User: The target is an Lrp/AsnC family transcriptional regulator.

Target sequence: MTEAYILITAAIGKVKKVAKALTKIEGVKSVHVVTGPYDIIAFVEAKDMNTLSSVIIEKIHKIAGIVDTNTAVVVDI

Starting nanobody, numbered sequentially: QLQLVESGGGLVQAGGSMRLSCAASRNDRIIGSGWHRQAPGKQRELVAKIHLGRIRYADSVKGRFTISRDNTKNTVYLQMNSLKVEDTAVYYCAAVTLETLRAYWGQGTQVTVSS

Folding the sequences together gives this model.
């Protein structure tokens, strides 16, 4: 089991649409709109690192309105 | 630096209940929290964790322990029911903040379950 936070910057006016699209992706377990340097934070669970990478590249990155993502893999907690 | 302070530990008889608390010293946005424990002579092990509302328990505590969080107080709790002697350990809380994405650990609180 691999767990990660995905920190997302969305295009102006696209935050809600991106957040909604994220909730439909298998492996994305929670999605929160936040303030500060990021617009959205998501929590993702995958069976392994290869699956996590596939979800990010093949699903998350393809959502219209995403400007940037940053992944923080959970270690030890 | 963010400090985490555990409270609520002590001595309890088997079958009893206890609630642990972990309070953060600042208003940092905690995105993940957890409880770990270490029994004498054993490695530290996960007990329960919560990341952005996603909860996971160790198999040994499922159905007996409940992790919860009060976002208004930046406090995470561990409700421990149906306690067993094997639950005896030092319990440590941990947290991850959005601001640093670093893990912070408390100093631990002793829980002793007597038969």
């Amino acid at each position: 089991m691999t767990e990660a936070y995905i920190l997302i910057t969305a295009a102006i006016g696209k935050v809600k649409k991106v957040a909604k699209a994220l909730t439909k992706i298998e492996g994305v377990k929670s999605v929160h709109v936040v303030t500060g340097p990021y617009d959205i934070i998501a929590f993702v669970e995958a069976k392994d690192m290869n699956t996590l990478s596939s979800v990010i590249i093949e699903k998350i990155h393809k959502i219209a309105g995403i400007v940037d993502t940053n992944t923080a893999v959970v270690v030890d907690i | 630096q963010l400090q985490l302070v555990e409270s609520g530990g002590g001595l309890v008889q088997a079958g009893g209940s206890m609630r642990l608390s972990c309070a953060a010293s600042r208003n940092d946005r905690i995105i993940g929290s957890g409880w770990h424990r270490q029994a004498p002579g054993k490695q530290r092990e996960l007990v329960a964790k919560i990341h952005l509302g996603r909860i996971r328990y160790a198999d040994s505590v499922k159905g007996r322990f409940t992790i919860s969080r009060d976002n208004t107080k930046n406090t995470v709790y561990l409700q421990m029911n149906s306690l067993k002697v094997e639950d005896t350990a030092v319990y440590y809380c941990a947290a991850v903040t959005l601001e640093t994405l670093r893990a912070y650990w408390g100093q631990g609180t002793q829980v002793t379950v007597s038969s």

All structures and binding effects here are computed, not measured. Is Arg54Val, in the binder's CDR2, favourable or unfavourable?

Expert: Strongly favourable, by prediction. Arg54 forms a salt bridge with target Glu45 but sits near the positive Lys29. Valine still rests against target Lys29 and Phe43, so relief of repulsion may outweigh losing both that bridge and binder Arg56's bridge to target Glu3. This mutant becomes the template.

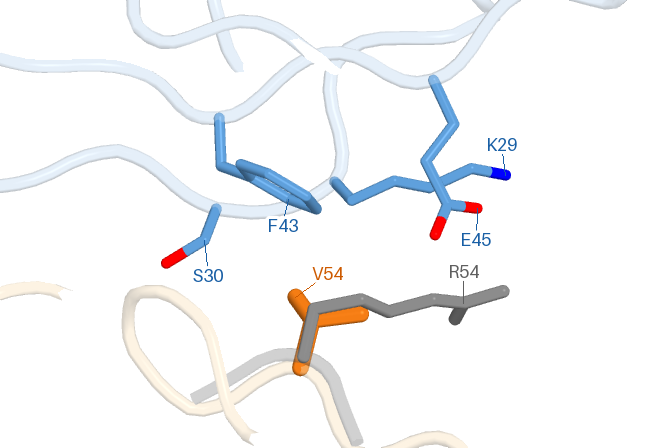
Arg54Val near target Lys29, Phe43 and Glu45, with the old side chain gray, the new one orange and target residues blue. These views use one predicted model apiece and draw its polar contacts as dashes; the text goes by what most predictions agree on, which may be fewer bonds.

User: Is Leu52Val and Val54Thr in CDR2, plus Leu98Trp in CDR3, better, worse or a tie?

Expert: Far worse in the prediction. In the template, Leu52 nestles among target residues including Tyr5, Ile41 and Phe43, Val54 meets Lys29 and Phe43, and Leu98 touches Val34. The mutant cannot be placed reliably, and no single mutation can be blamed.

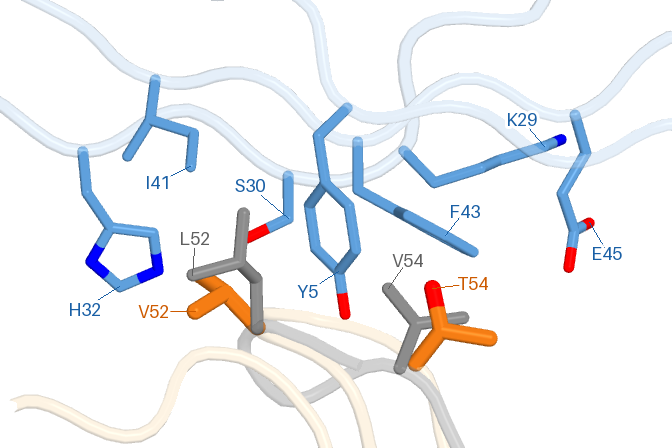
Leu52Val and Val54Thr overlaid on the template's pose, near target Tyr5, Lys29, Ile41 and Phe43.

User: With Leu52Ile alone, is binding stronger or weaker?

Expert: Weaker, as modelled. Isoleucine keeps most of leucine's target neighbours but trades His32 for Ser30, and binder His51 loses its hydrogen bond to the target's Ile77 backbone. Branching nearer the backbone may fit these strands less well.

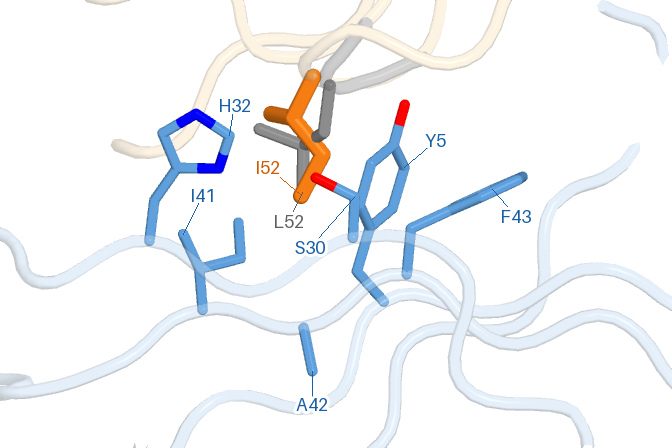
Leu52Ile among target Tyr5, Ser30, His32, Ile41 and Phe43.

User: Would Arg56His, in CDR2, outcompete the template?

Expert: Plausibly not; they are predicted to be evenly matched. Arginine's salt bridge to target Glu45 disappears and histidine finds no lasting partner, suggesting that the bridge contributes little. The template keeps Arg56.

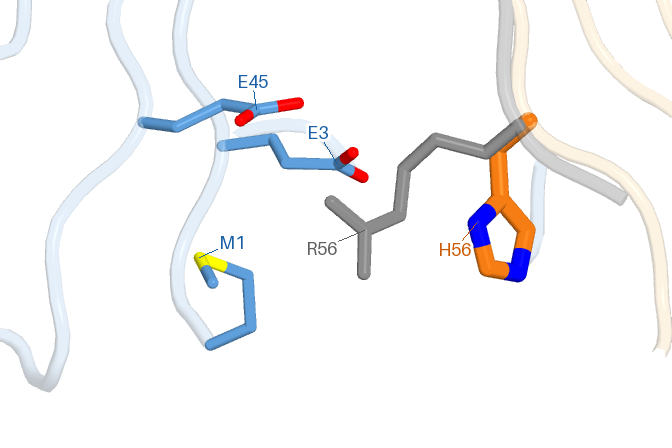
Arg56His beside target Met1, Glu3 and Glu45.

User: True or false: Ile31Tyr, in CDR1, costs some binding.

Expert: True, and the predicted loss is large. Both residues lie against target Tyr5 and Ile41 and make a backbone hydrogen bond to Tyr5, while binder Leu98 even gains contact with target Leu7. The contacts do not explain the drop, though the ring may be too bulky.

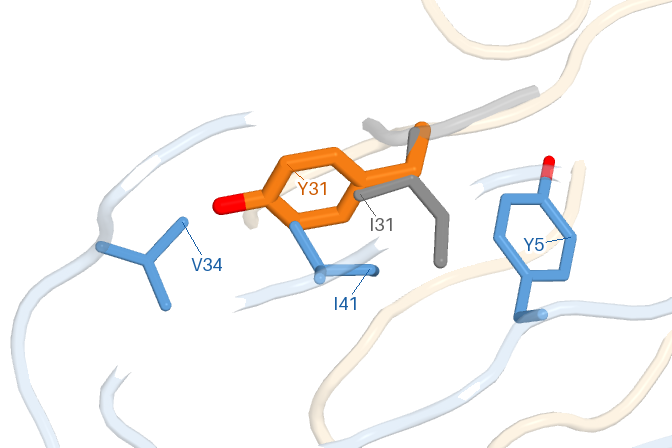
Ile31Tyr near target Tyr5, Val34 and Ile41.

User: Is Ile31Val favourable or unfavourable?

Expert: Neither; it looks neutral in the model. Valine preserves the same contacts with target Tyr5 and Ile41, so isoleucine's extra carbon seems dispensable. The template is unchanged.

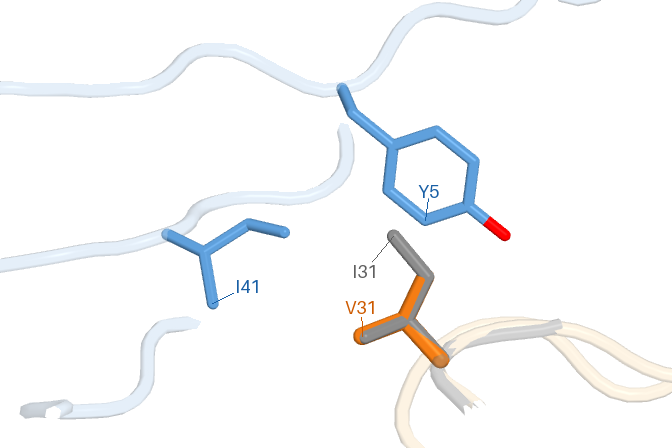
Ile31Val beside target Tyr5 and Ile41.

User: How would you tag Ile31Val and Ser33Ala in CDR1 with Val96Ile in CDR3: better, worse or tie?

Expert: Better, by prediction. Ile96 keeps valine's contact with target Ile77 and also reaches Tyr5. Ala33 grazes Ile77, where serine had no stable contact, although binder His51 loses its bond to the Ile77 backbone. Since Ile31Val alone is neutral, added nonpolar contact from the other two may explain the gain, but neither is isolated. All three enter the template.

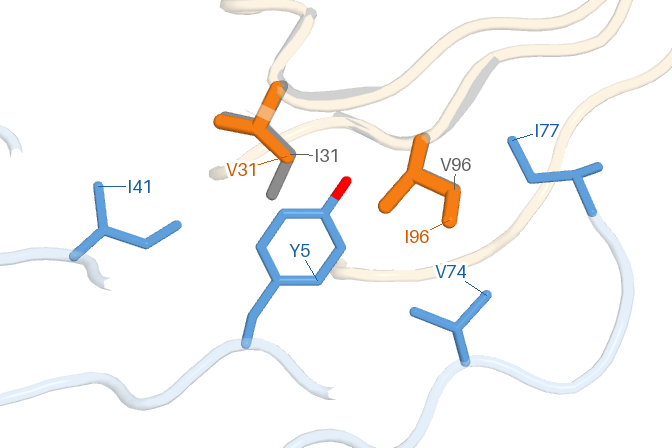
Ile31Val and Val96Ile with target Tyr5, Ile41, Val74 and Ile77.

User: Does His51Pro, in CDR2, make binding stronger or weaker?

Expert: Weaker, the model suggests. Histidine hydrogen-bonds to target Tyr5 and fits against Tyr5, Phe43, Val74 and Ile77; proline retains only Phe43. Binder Leu52 gains contact with target Ser30, but the backbone bonds from binder Val31 and Gly32 to Tyr5 vanish, as does Lys49's bond to the target's Ile77 backbone. The disturbance seems to spread between loops.

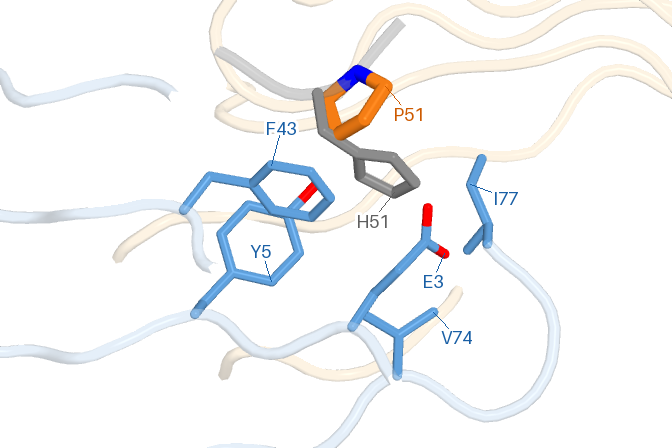
His51Pro among target Tyr5, Phe43, Val74 and Ile77.

User: Would Arg56Tyr, with Leu98Ile and Leu101Gly in CDR3, outcompete the template?

Expert: No, it is expected to lose by a wide margin. Tyr56 replaces the salt bridge to target Glu45 with a hydrogen bond and packing, and residue 98 moves from target Val34 to Leu7 and Ile41. Leu101 sits against target Leu7 and Ala72, whereas glycine only skims Ala72 through Val75. Binder Arg29 also drops a hydrogen bond to target Thr35. Removing Leu101's side chain could be costly, but the mutations cannot be separated.

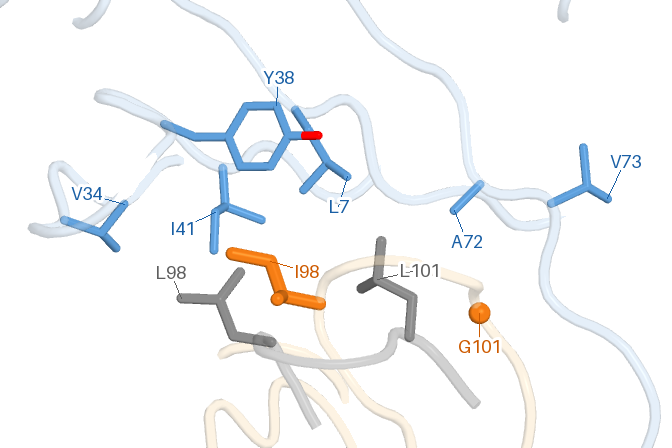
Leu98Ile and Leu101Gly near target Leu7, Val34, Ile41 and Ala72.

User: True or false: Gly53Asp, in CDR2, costs some binding.

Expert: False; it gains predicted binding. Glycine has no persistent contact, while aspartate hydrogen-bonds to target Ser30. Neighbouring binder Leu52 exchanges its backbone bond to Ser30 for packing against it. A short hydrogen-bond acceptor seems to suit this polar spot, and Asp53 joins the template.

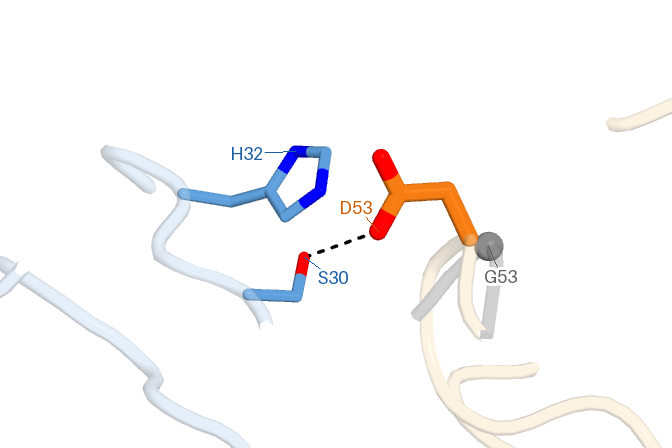
Gly53Asp beside target Ser30 and His32.

User: Are Ile96Val, Leu98Pro and Leu101Ile together favourable or unfavourable?

Expert: Very unfavourable, as computed. Residue 96 loses target Val74, residue 101 loses Leu7, and Pro98 leaves Val34 and only brushes Leu7. In CDR1, Arg29 loses a bond to target Thr35 and Val31 parts from target Ile41. Thinner hydrophobic packing across CDR3 is a plausible shared cause.

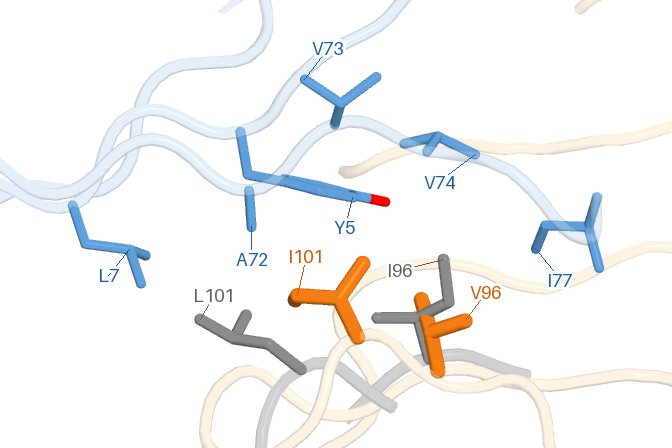
Ile96Val and Leu101Ile near target Tyr5, Leu7, Ala72, Val74 and Ile77.

User: Better, worse or tie for Val31Ile, Ala33Ser and Ile96Leu?

Expert: Worse, according to the prediction. Positions 31 and 33 keep their contacts, but Leu96 holds only target Tyr5, giving up Val74 and Ile77. Binder Leu52 and Leu98 also lose target Ala42 and Val34, respectively. Leucine's shape may be at fault, though the other mutations could contribute.

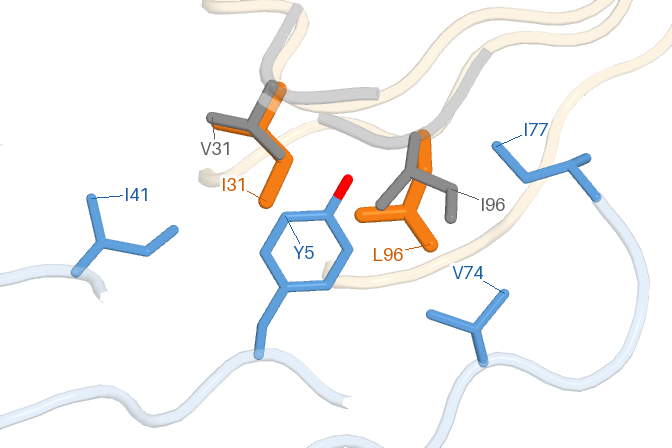
Val31Ile and Ile96Leu with target Tyr5, Ile41, Val74 and Ile77.

User: Which word fits binding with Ile96Pro, stronger or weaker?

Expert: Much weaker, by prediction. Proline still touches target Tyr5 and Ile77 but misses Val74. Binder Val31 and Gly32 lose their backbone bonds to Tyr5, and Lys49 its bond to Ile77. Proline's constrained backbone may shift how the binder sits.

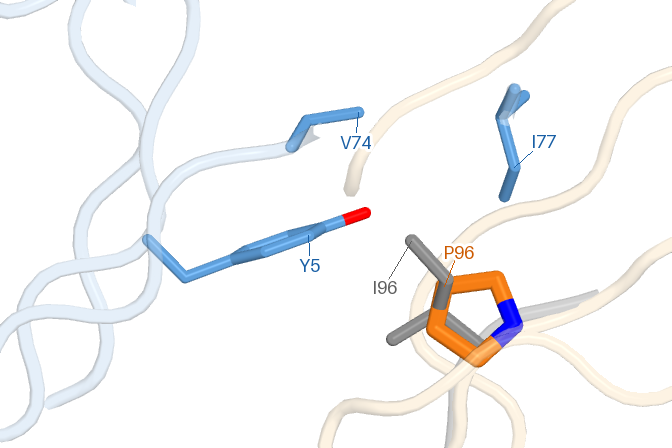
Ile96Pro beside target Tyr5, Val74 and Ile77.

User: Would Asp53His outcompete the template?

Expert: No, the model suggests it would lose. Histidine hydrogen-bonds to and leans on target His32, but gives up aspartate's bond to Ser30. The smaller, acidic side chain's interaction appears to be worth more.

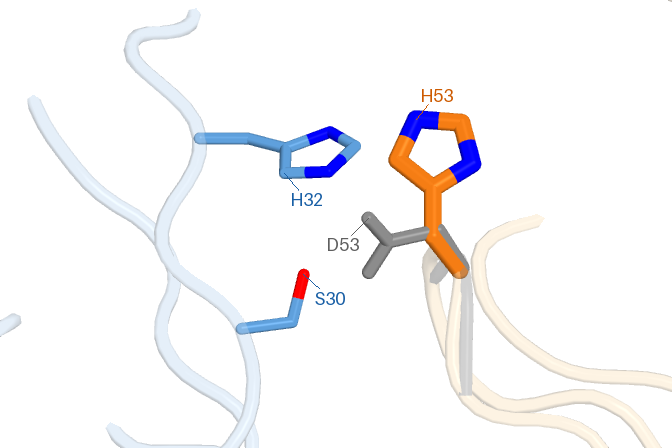
Asp53His near target Ser30 and His32.

User: True or false: Gly32Val, His51Leu and Leu98Val, one in each CDR, cost some binding.

Expert: True; much of the predicted binding is lost. In the template, Gly32 and His51 both hydrogen-bond to target Tyr5, and Leu98 meets target Val34. The mutant has no dependable modelled position, so disruption around Tyr5 is only a guess.

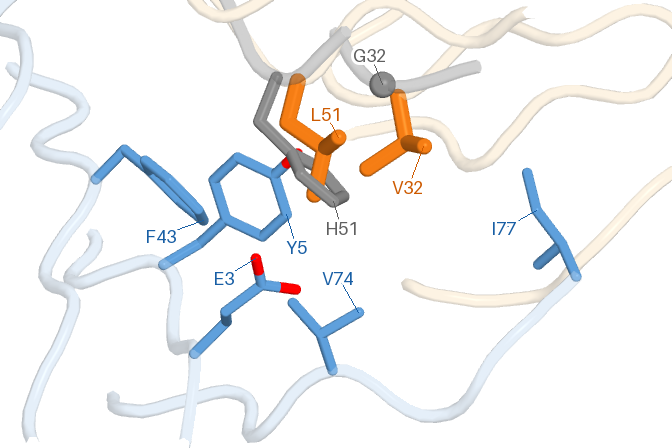
His51Leu and Gly32Val with target Tyr5, Phe43, Val74 and Ile77.

User: Is Leu98Asn favourable or unfavourable?

Expert: Unfavourable, as modelled. Asparagine swaps leucine's contact with target Val34 for a hydrogen bond to Tyr38. Binder Arg29 loses its bonds to target Thr35, and Val31 its contact with target Ile41. Leucine here may help keep CDR1 seated.

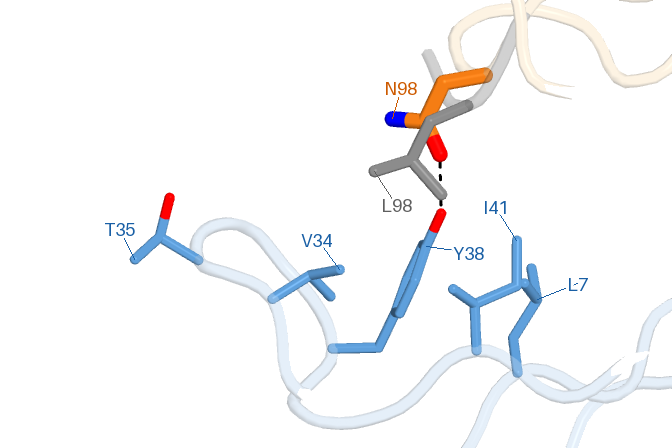
Leu98Asn near target Val34, Thr35, Tyr38 and Ile41.

User: Which design ranks highest overall?

Expert: The template carrying Ile31Val, Ser33Ala, Gly53Asp, Arg54Val and Val96Ile. It has a confidently modelled interface and is predicted to bind far better than the start.

Its sequence is: QLQLVESGGGLVQAGGSMRLSCAASRNDRIVGAGWHRQAPGKQRELVAKIHLDVIRYADSVKGRFTISRDNTKNTVYLQMNSLKVEDTAVYYCAAITLETLRAYWGQGTQVTVSS

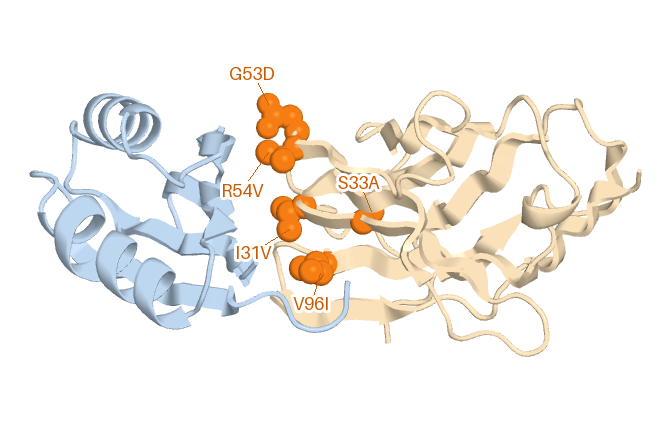
The whole final complex, with the target pale blue, the binder pale orange and side chains that differ from the start as orange spheres.

User: What does this target want from a binder?

Expert: The predictions favour closely fitted nonpolar side chains over the target's Tyr5, Ile41, Phe43, Val74 and Ile77. On the binder, that means valine or isoleucine at 31, leucine at 52, isoleucine at 96, and valine rather than arginine at 54, beside target Lys29. Leucines at 98 and 101 extend the coverage to target Val34 and Leu7.

They also favour hydrogen bonds from the binder's His51 and backbone at 31 and 32 to target Tyr5, and from Asp53 to target Ser30. The Arg56 salt bridge looks optional. They disfavour proline at 51 or 96, tyrosine at 31, isoleucine at 52, histidine at 53 and asparagine at 98.